# Reading a nanobody's interface with CopZ

One aspartate on a helix of the bacterial copper chaperone CopZ meets all three binding loops, or CDRs, of our starting nanobody. All structures and binding outcomes here come from computation, and none has been measured.

The target sequence: MTDVTLKVEGMSCGHCKAAVEKALKGLPGVATVAVDLAAKEVVVRFDGTVTGIDAIKSAIDDAGYDVVS

The starting nanobody: EVQLVESGGGLVQAGGSLRLSCAASGFTVSSAFMTWYRQAPGKEREWVAAITRRGRINYADSVKGRFTISRDNSKNTVYLQMNSLKPEDTAVYYCNVQIWISSDDVEAYWGQGTQVTVSS

Predicted starting complex, target first:
């Protein structure tokens, strides 16, 4: 299992948090997702043999938010 | 109803090429998050490539420079062009879509898979 913290811009409300969490939890290989709106961070724990950081970044981009780190 | 049907798999020699198709119905591929996964014997399903609703494309490191994802809106189909195939690319390839049913809710759908076998 791999843990990453991503800096994400554009998340300003509770709906934004729910959207990101739902998009990431739907990906095969993702175990946990925590969104911190105040810190503009998304913390993801995932199985690196199933998925990877680029898949996670793609899902955040698809939800409408920009990964800056 | 949302359906995804993969095709184009087969047996190919190492170094060869195949083009997989994912024909979609029940939604428009140009406005959907489309993903290819693969599952080799005895292994878990592995992410391969994706194209987002905004058109961003990403690949797994193991296929970068060899595989290309694309979509043809006139045929409502997503493709995976696989070049320079290796025996380790042998797997069942699956198409996946995530469809937003509200501003904060999404559902995922899978196809049946198509077998790709790369002989050495």
């Amino acid at each position: 299992m791999t843990d990453v913290t991503l800096k994400v811009e554009g998340m300003s409300c509770g709906h934004c948090k729910a959207a990101v969490e739902k998009a990431l939890k739907g990906l095969p290989g993702v175990a946990t997702v925590a969104v911190d709106l105040a810190a503009k961070e998304v913390v993801v724990r995932f199985d690196g043999t199933v998925t990877g950081i680029d898949a996670i970044k793609s899902a955040i981009d698809d939800a409408g938010y920009d990964v800056v780190s | 109803e949302v359906q995804l049907v993969e095709s184009g798999g087969g047996l190919v020699q190492a170094g060869g090429s195949l083009r997989l198709s994912c024909a979609a119905s029940g939604f428009t591929v140009s406005s959907a998050f489309m993903t290819w996964y693969r599952q080799a014997p005895g292994k878990e399903r592995e992410w391969v490539a994706a194209i987002t609703r905004r058109g961003r494309i990403n690949y797994a490191d193991s296929v970068k420079g060899r595989f290309t994802i694309s979509r043809d809106n006139s045929k409502n189909t997503v493709y995976l062009q696989m070049n320079s195939l290796k025996p380790e690319d042998t797997a069942v390839y699956y198409c996946n879509v995530q469809i937003w049913i509200s501003s904060d809710d999404v559902e995922a759908y899978w196809g049946q898979g198509t077998q790709v076998t790369v002989s050495s």

That aspartate is CopZ Asp62. Numbering runs sequentially along each chain, without an antibody scheme. Residues belong to the nanobody unless marked as CopZ or target residues.

## The loops across the helices

Q: Do T52Y, W100M and D104V compromise binding relative to the starting design?

A: Yes, predicted binding falls sharply, and no reliable pose emerges. Trp100 originally covers CopZ Ala19, Ala23 and Ala63, Thr52 hydrogen-bonds to target Asp61, and Asp104 touches target Ala18. Methionine may cover the alanines poorly, while tyrosine may crowd the helix.

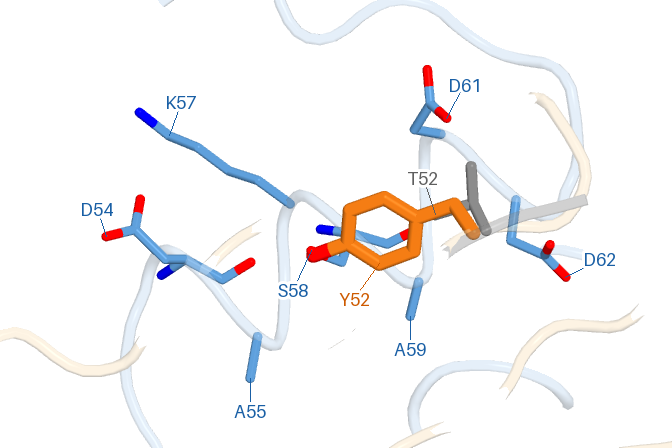
T52Y overlaid on the earlier pose, with the old side chain gray, the new orange, and target residues including Asp61 and Asp62 blue. Here and below, any dashes link polar atoms that lie close in one sampled model; a bond that most other predictions lack is treated as absent in the text.

Q: Do F33S, R54L and D104W raise, lower or preserve binding?

A: They lower it greatly in the model, leaving the pose uncertain. Serine probably cannot replace Phe33's packing against CopZ Ser58, Ala59 and Asp62, and leucine cannot form Arg54's salt bridges to target Asp61 and Asp66.

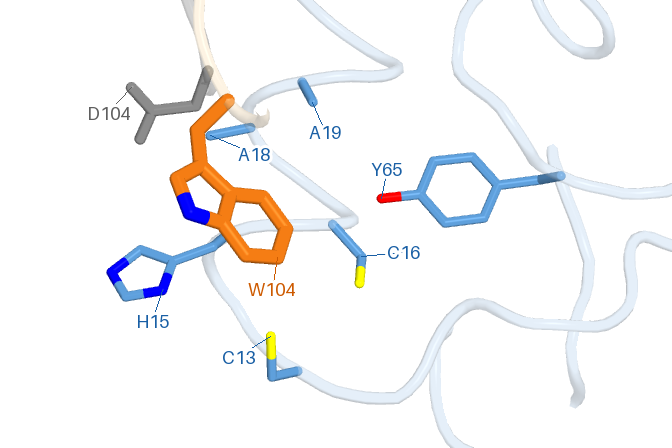
D104W beside CopZ His15, Cys16, Ala18 and Ala19.

Q: Would the F33Y, D104W variant bind less well than the starting design?

A: No, it is predicted to bind about as well, and is not adopted. Tyr33 retains the ring's packing and adds hydrogen bonds to CopZ Ser58 and Ala59, while Trp104 reaches target His15 and Cys16. D104W alone therefore seems unlikely to explain the previous loss.

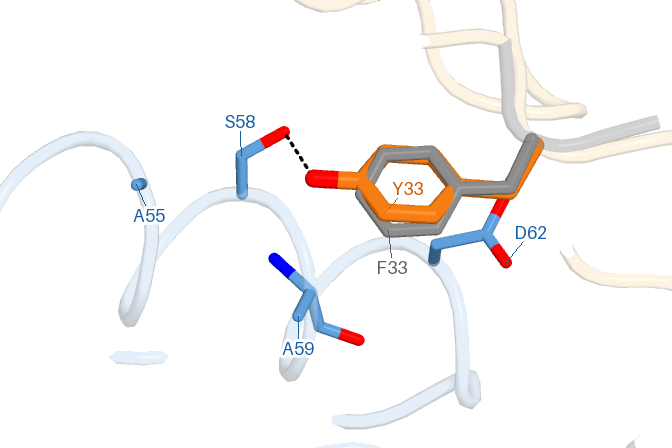
F33Y beside CopZ Ser58, Ala59 and Asp62.

Q: Do R54G and D104S compromise binding relative to the starting design?

A: No, predicted binding improves, making this the best design so far. Gly54 gives up the salt bridges, Ser104 still touches CopZ Ala18 and Ala19, and Gln98 gains a hydrogen bond to target Ala23's backbone. These contacts do not clearly explain the gain, though serine may cost less to bury than aspartate.

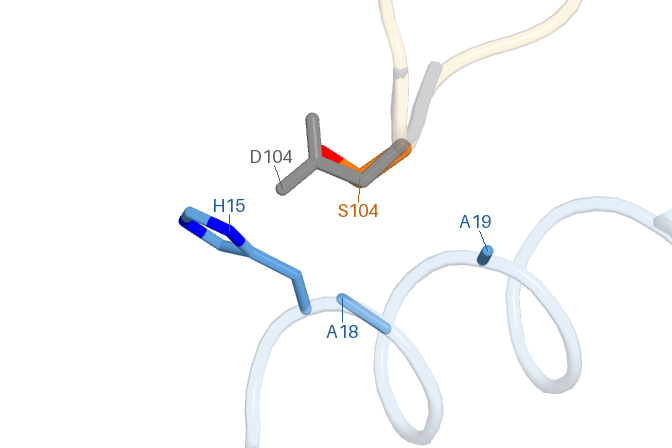
D104S beside CopZ His15, Ala18 and Ala19.

## Around CopZ Ser58 and Lys22

Q: Do F33Q, N58Q and Y59L raise, lower or preserve binding?

A: They lower predicted binding steeply, with no dependable pose. Gln33 puts a polar amide at a packing position, and the longer Gln58 may miss Asn58's hydrogen bond to CopZ Ser58. Tyr59 only grazes the target to begin with.

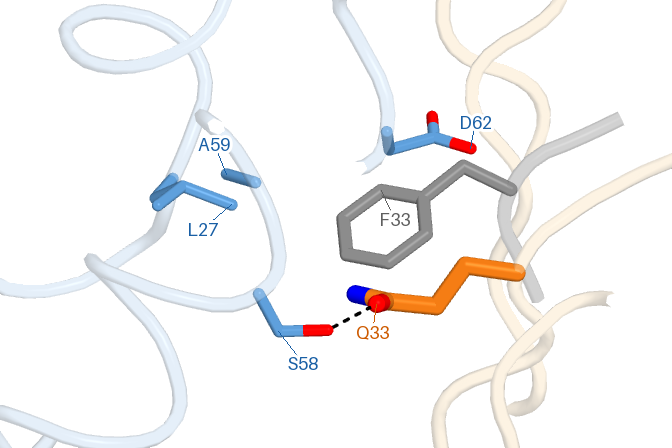
F33Q beside CopZ Leu27, Ser58 and Ala59.

Q: Would the A50Q, R56H, V106Y variant bind less well than the best design so far?

A: Yes, far less well in the model, which cannot place it reliably. Mostly neutral histidine likely forfeits Arg56's salt bridge to CopZ Asp61. The larger Gln50 and Tyr106 might crowd target Ser58 and Lys22, respectively.

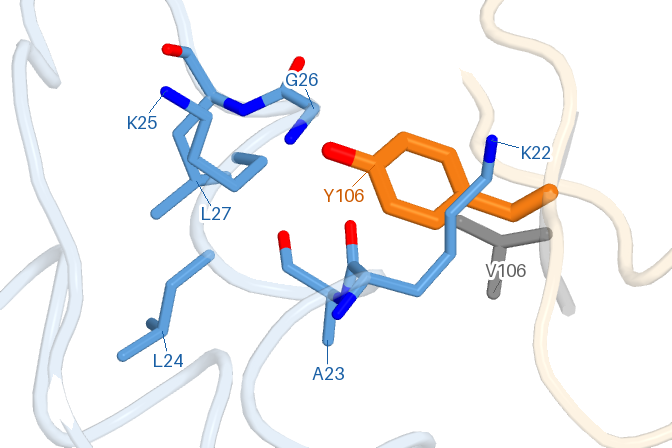
V106Y overlaid on the earlier pose near CopZ Lys22 and Ala23.

Q: Do T52S, Y59W and D105F compromise binding?

A: Yes, the predicted loss is large, and the pose is unresolved. Phenylalanine cannot keep Asp105's salt bridge to CopZ Lys22, and serine trims a methyl from Thr52, which rests against target Asp62. Either could contribute.

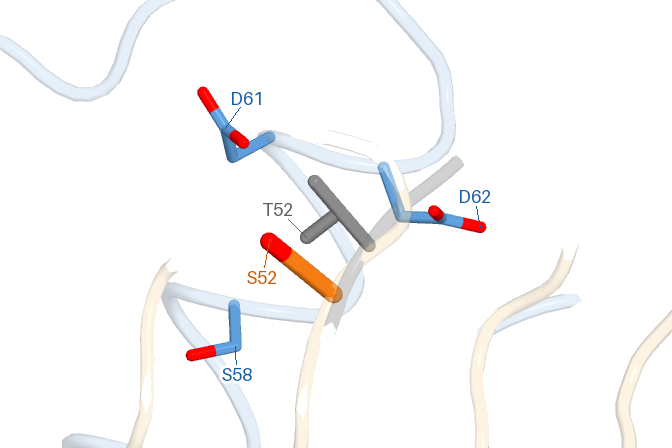
T52S beside CopZ Ser58, Asp61 and Asp62.

Q: Do F33R, N58D and D105N raise, lower or preserve binding?

A: They lower computed binding drastically, leaving no trustworthy pose. CopZ Lys22 again loses its charged partner, Asp58 brings negative charge toward an acidic helix, and Arg33 may bury a charge where a ring fits.

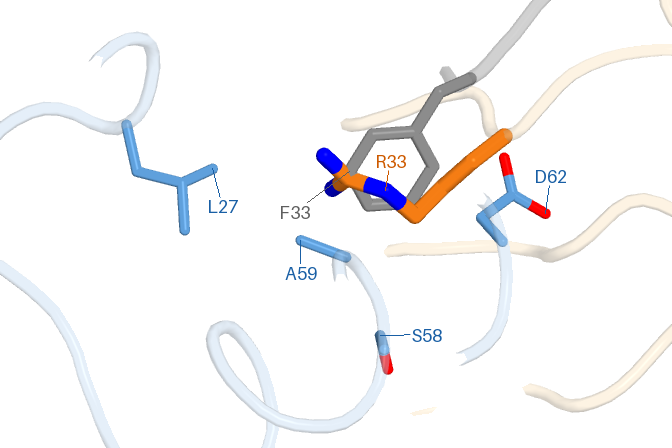
F33R beside CopZ Ser58, Ala59 and Asp62.

Q: Would the F33V, A50P variant bind less well?

A: Yes, it is expected to bind far less well, and its placement is unclear. Valine may be too short to span CopZ Ser58, Ala59 and Asp62, while proline could distort the strand entering CDR2.

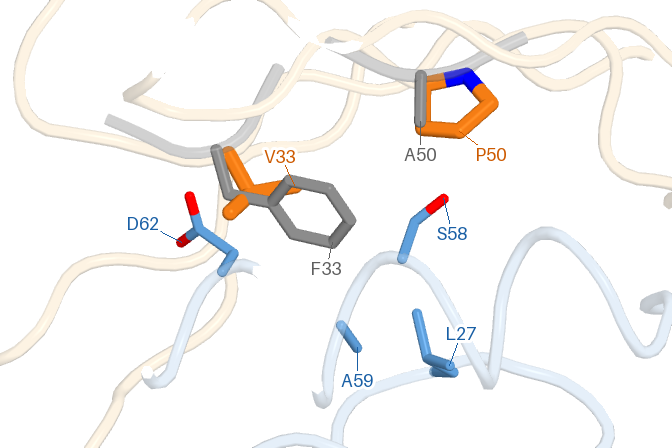
F33V and A50P near CopZ Ser58 and Ala59.

Q: Do F33Y, W100R and V106S compromise binding?

A: Yes, severely in the prediction, with no settled pose. Since Tyr33 is tolerated earlier, suspicion falls on replacing Trp100 over the target's alanines and Val106 against CopZ Lys22. Both replacements offer less nonpolar surface.

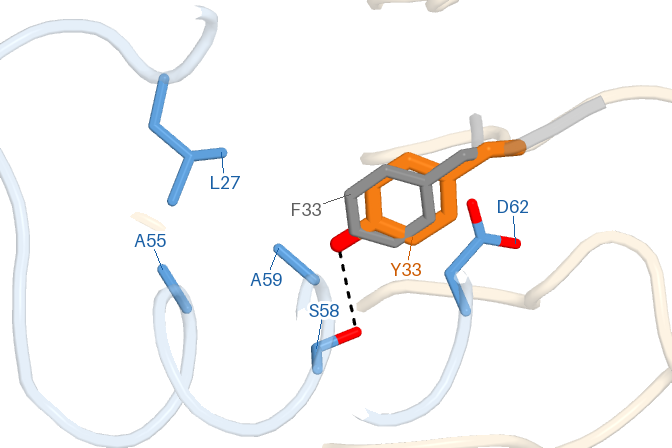
F33Y beside CopZ Ala55, Ser58 and Ala59.

## CopZ Asp61, Asp62 and the neighboring helix

Q: Do T52W, R56H and Q98E raise, lower or preserve binding?

A: They lower modelled binding greatly, and no convincing pose forms. Tryptophan may not fit Thr52's place against CopZ Asp62. His56 likely loses a salt bridge, and charged Glu98 cannot donate Gln98's hydrogen bond to target Ala23's backbone.

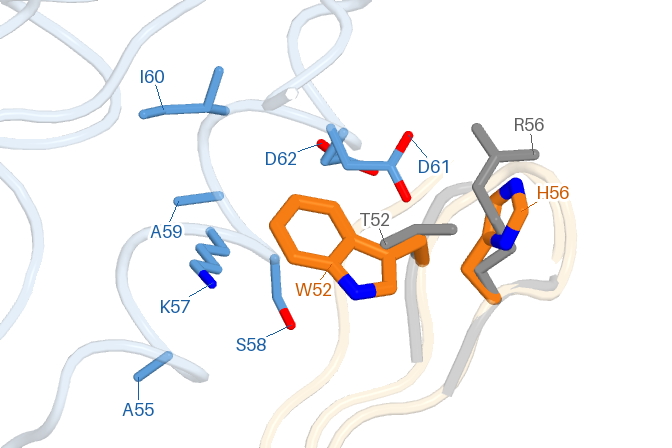
T52W and R56H overlaid on the earlier pose near CopZ Asp61 and Asp62.

Q: Would the F33M, N58Y, S103F variant bind less well?

A: No, it is predicted to bind better and becomes the best design so far. Flexible, nonpolar Met33 keeps phenylalanine's packing partners. Tyr58 trades a hydrogen bond to CopZ Ser58 for one to target Asp61, and lies against target Lys57, Ser58 and Asp61. That broader contact plausibly helps, though no mutation is isolated. Phe103 merely brushes target Ala19.

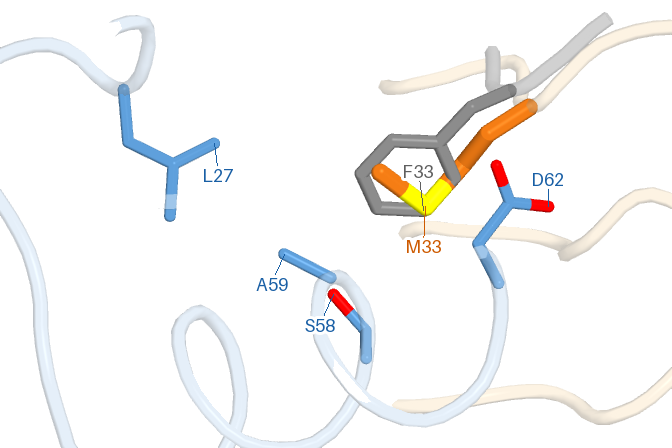
F33M beside CopZ Ser58, Ala59 and Asp62.

Q: Do R53Y and Y59N compromise binding?

A: Yes, predicted binding drops sharply, without a reliable pose. Arg53 holds CopZ Asp62 through hydrogen bonds and a salt bridge, whereas Tyr59 hardly reaches the target. Losing the arginine is the likelier cause.

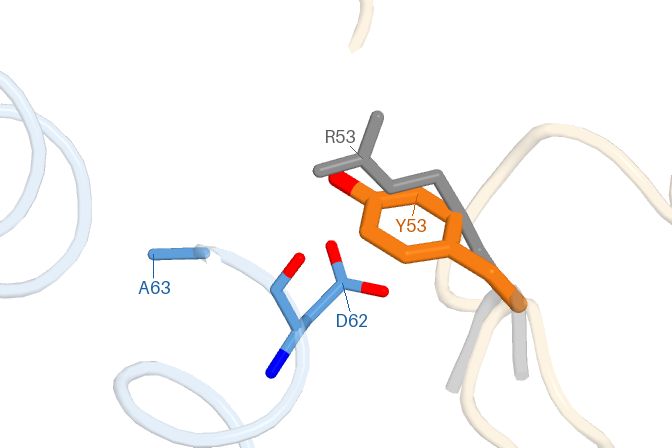
R53Y overlaid on the earlier pose near CopZ Asp62 and Ala63.

Q: Do G54R, Q98R and V106I raise, lower or preserve binding?

A: They raise predicted binding, and all three carry forward. Arg54 recovers its salt bridges to CopZ Asp61 and Asp66. Where Gln98 now only skims the surface, the longer Arg98 hydrogen-bonds to the backbone of target Ala23 and Gly26 and leans on target Leu27. Ile106 extends valine's packing to target Ala23. Because an earlier design improves while losing Arg54, its share of the gain is uncertain.

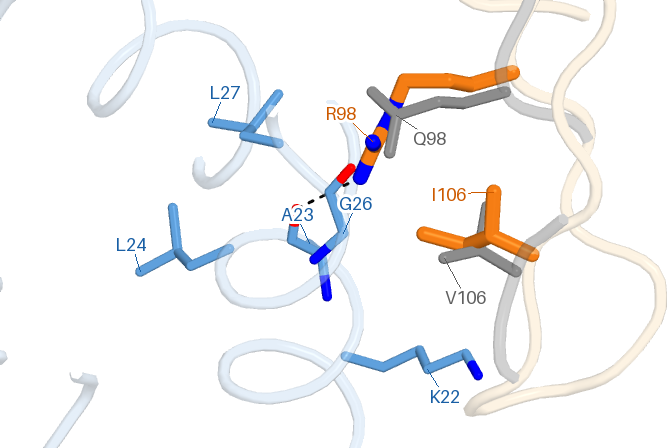
Q98R and V106I near CopZ Lys22, Ala23, Gly26 and Leu27.

## The rim and the central packing

Q: Would the Y59D, S104A variant bind less well than the best design so far?

A: No, about as well in the model, and neither mutation is kept. Position 59 still scarcely meets CopZ Asp54, and Ala104 touches target Ala18 as serine does, suggesting that the hydroxyl is dispensable.

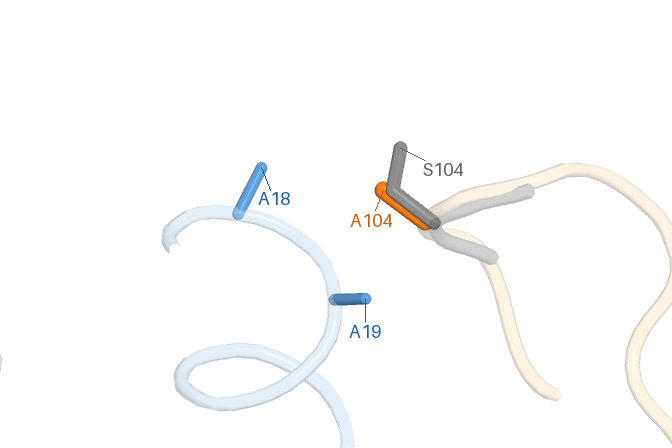
S104A beside CopZ Ala18 and Ala19.

Q: Do M33Y, W100L and F103L compromise binding?

A: Yes, predicted binding weakens. Leu100 loses tryptophan's alanine packing and its hydrogen bond to CopZ Asp62. Phe103 by now rests on target His15 and Cys16, contacts that Leu103 does not maintain. Tyr33's added hydrogen bonds apparently cannot compensate.

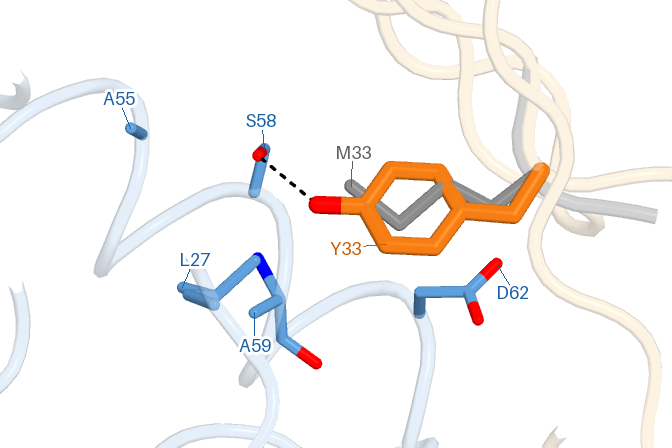
M33Y beside CopZ Ser58, Ala59 and Asp62.

Q: Do M33L, Y58N and F103S raise, lower or preserve binding?

A: They lower computed binding. Leu33 retains only CopZ Asp62, Asn58 exchanges tyrosine's broad contact for target Asp54 and a hydrogen bond to target Ser58, and Ser103 leaves target His15 and Cys16. Thinner packing overall is a reasonable explanation.

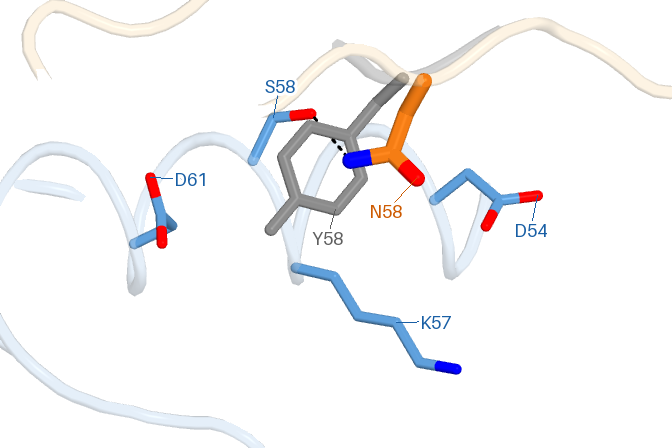
Y58N beside CopZ Asp54, Lys57, Ser58 and Asp61.

## CDR2 and the acidic patch

Q: Would the R56K, Y58D, I106P variant bind less well?

A: Yes, far less well by prediction. Lys56 stays positive yet loses arginine's salt bridges to CopZ Asp61 and Asp66. Asp58 sits near target Asp54, probably repelling it, and Pro106 loses contact with target Ala23.

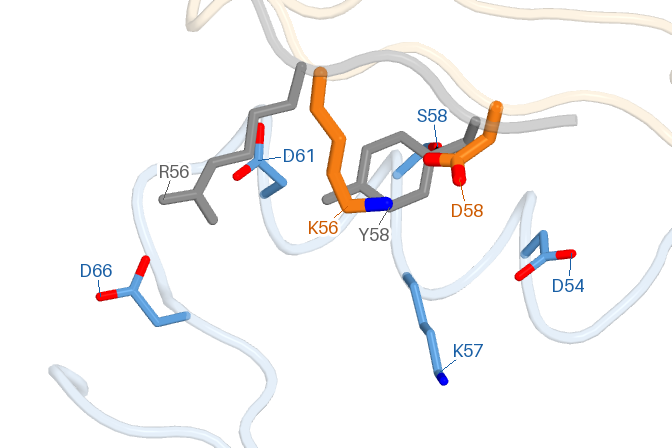
Y58D and R56K near CopZ Asp54, Asp61 and Asp66.

Q: Do T52H and R53H compromise binding?

A: Yes, the modelled loss is large. His52 still hydrogen-bonds to CopZ Asp61, but neither histidine holds target Asp62, and His53 makes no lasting contact. Histidine probably lacks the reach and charge needed at position 53.

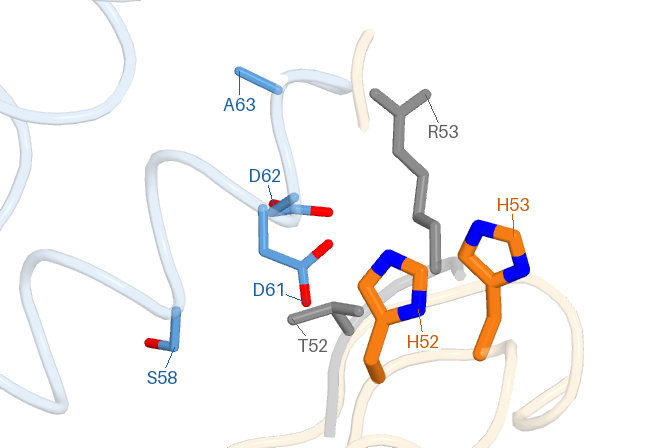
T52H and R53H near CopZ Asp61, Asp62 and Ala63.

## The whole interface

The best design overall carries F33M, N58Y, Q98R, S103F, D104S and V106I, with Arg54 restored. It has a confidently modelled interface and is predicted to bind far better than the start.

Its sequence: EVQLVESGGGLVQAGGSLRLSCAASGFTVSSAMMTWYRQAPGKEREWVAAITRRGRIYYADSVKGRFTISRDNSKNTVYLQMNSLKPEDTAVYYCNVRIWISFSDIEAYWGQGTQVTVSS

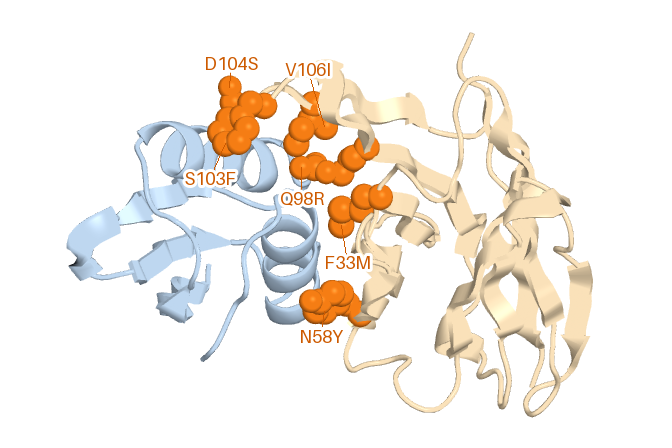
The final complex, with CopZ pale blue, the nanobody pale orange and side chains differing from the start as orange spheres.

What does CopZ want from a binder? Because the mutations come in groups, individual preferences are inferences. Against target Asp61, Asp62 and Asp66, the predictions favor arginines at 53 and 56, less certainly at 54, beside a compact Thr52. Along that helix they favor methionine or an aromatic ring at 33 and tyrosine at 58.

On the neighboring helix, they favor Trp100 over the alanines, Arg98 reaching the backbone, Phe103 at the rim, and Asp105 with nonpolar Ile106 at target Lys22. Framework Tyr37 and Trp47 also make contacts but are untested, while positions 59 and 104 tolerate some variation. The predictions disfavor bulk at 52, short or strongly polar side chains at 33, negative charge at 58, and replacing Ala50, Arg53 or Trp100.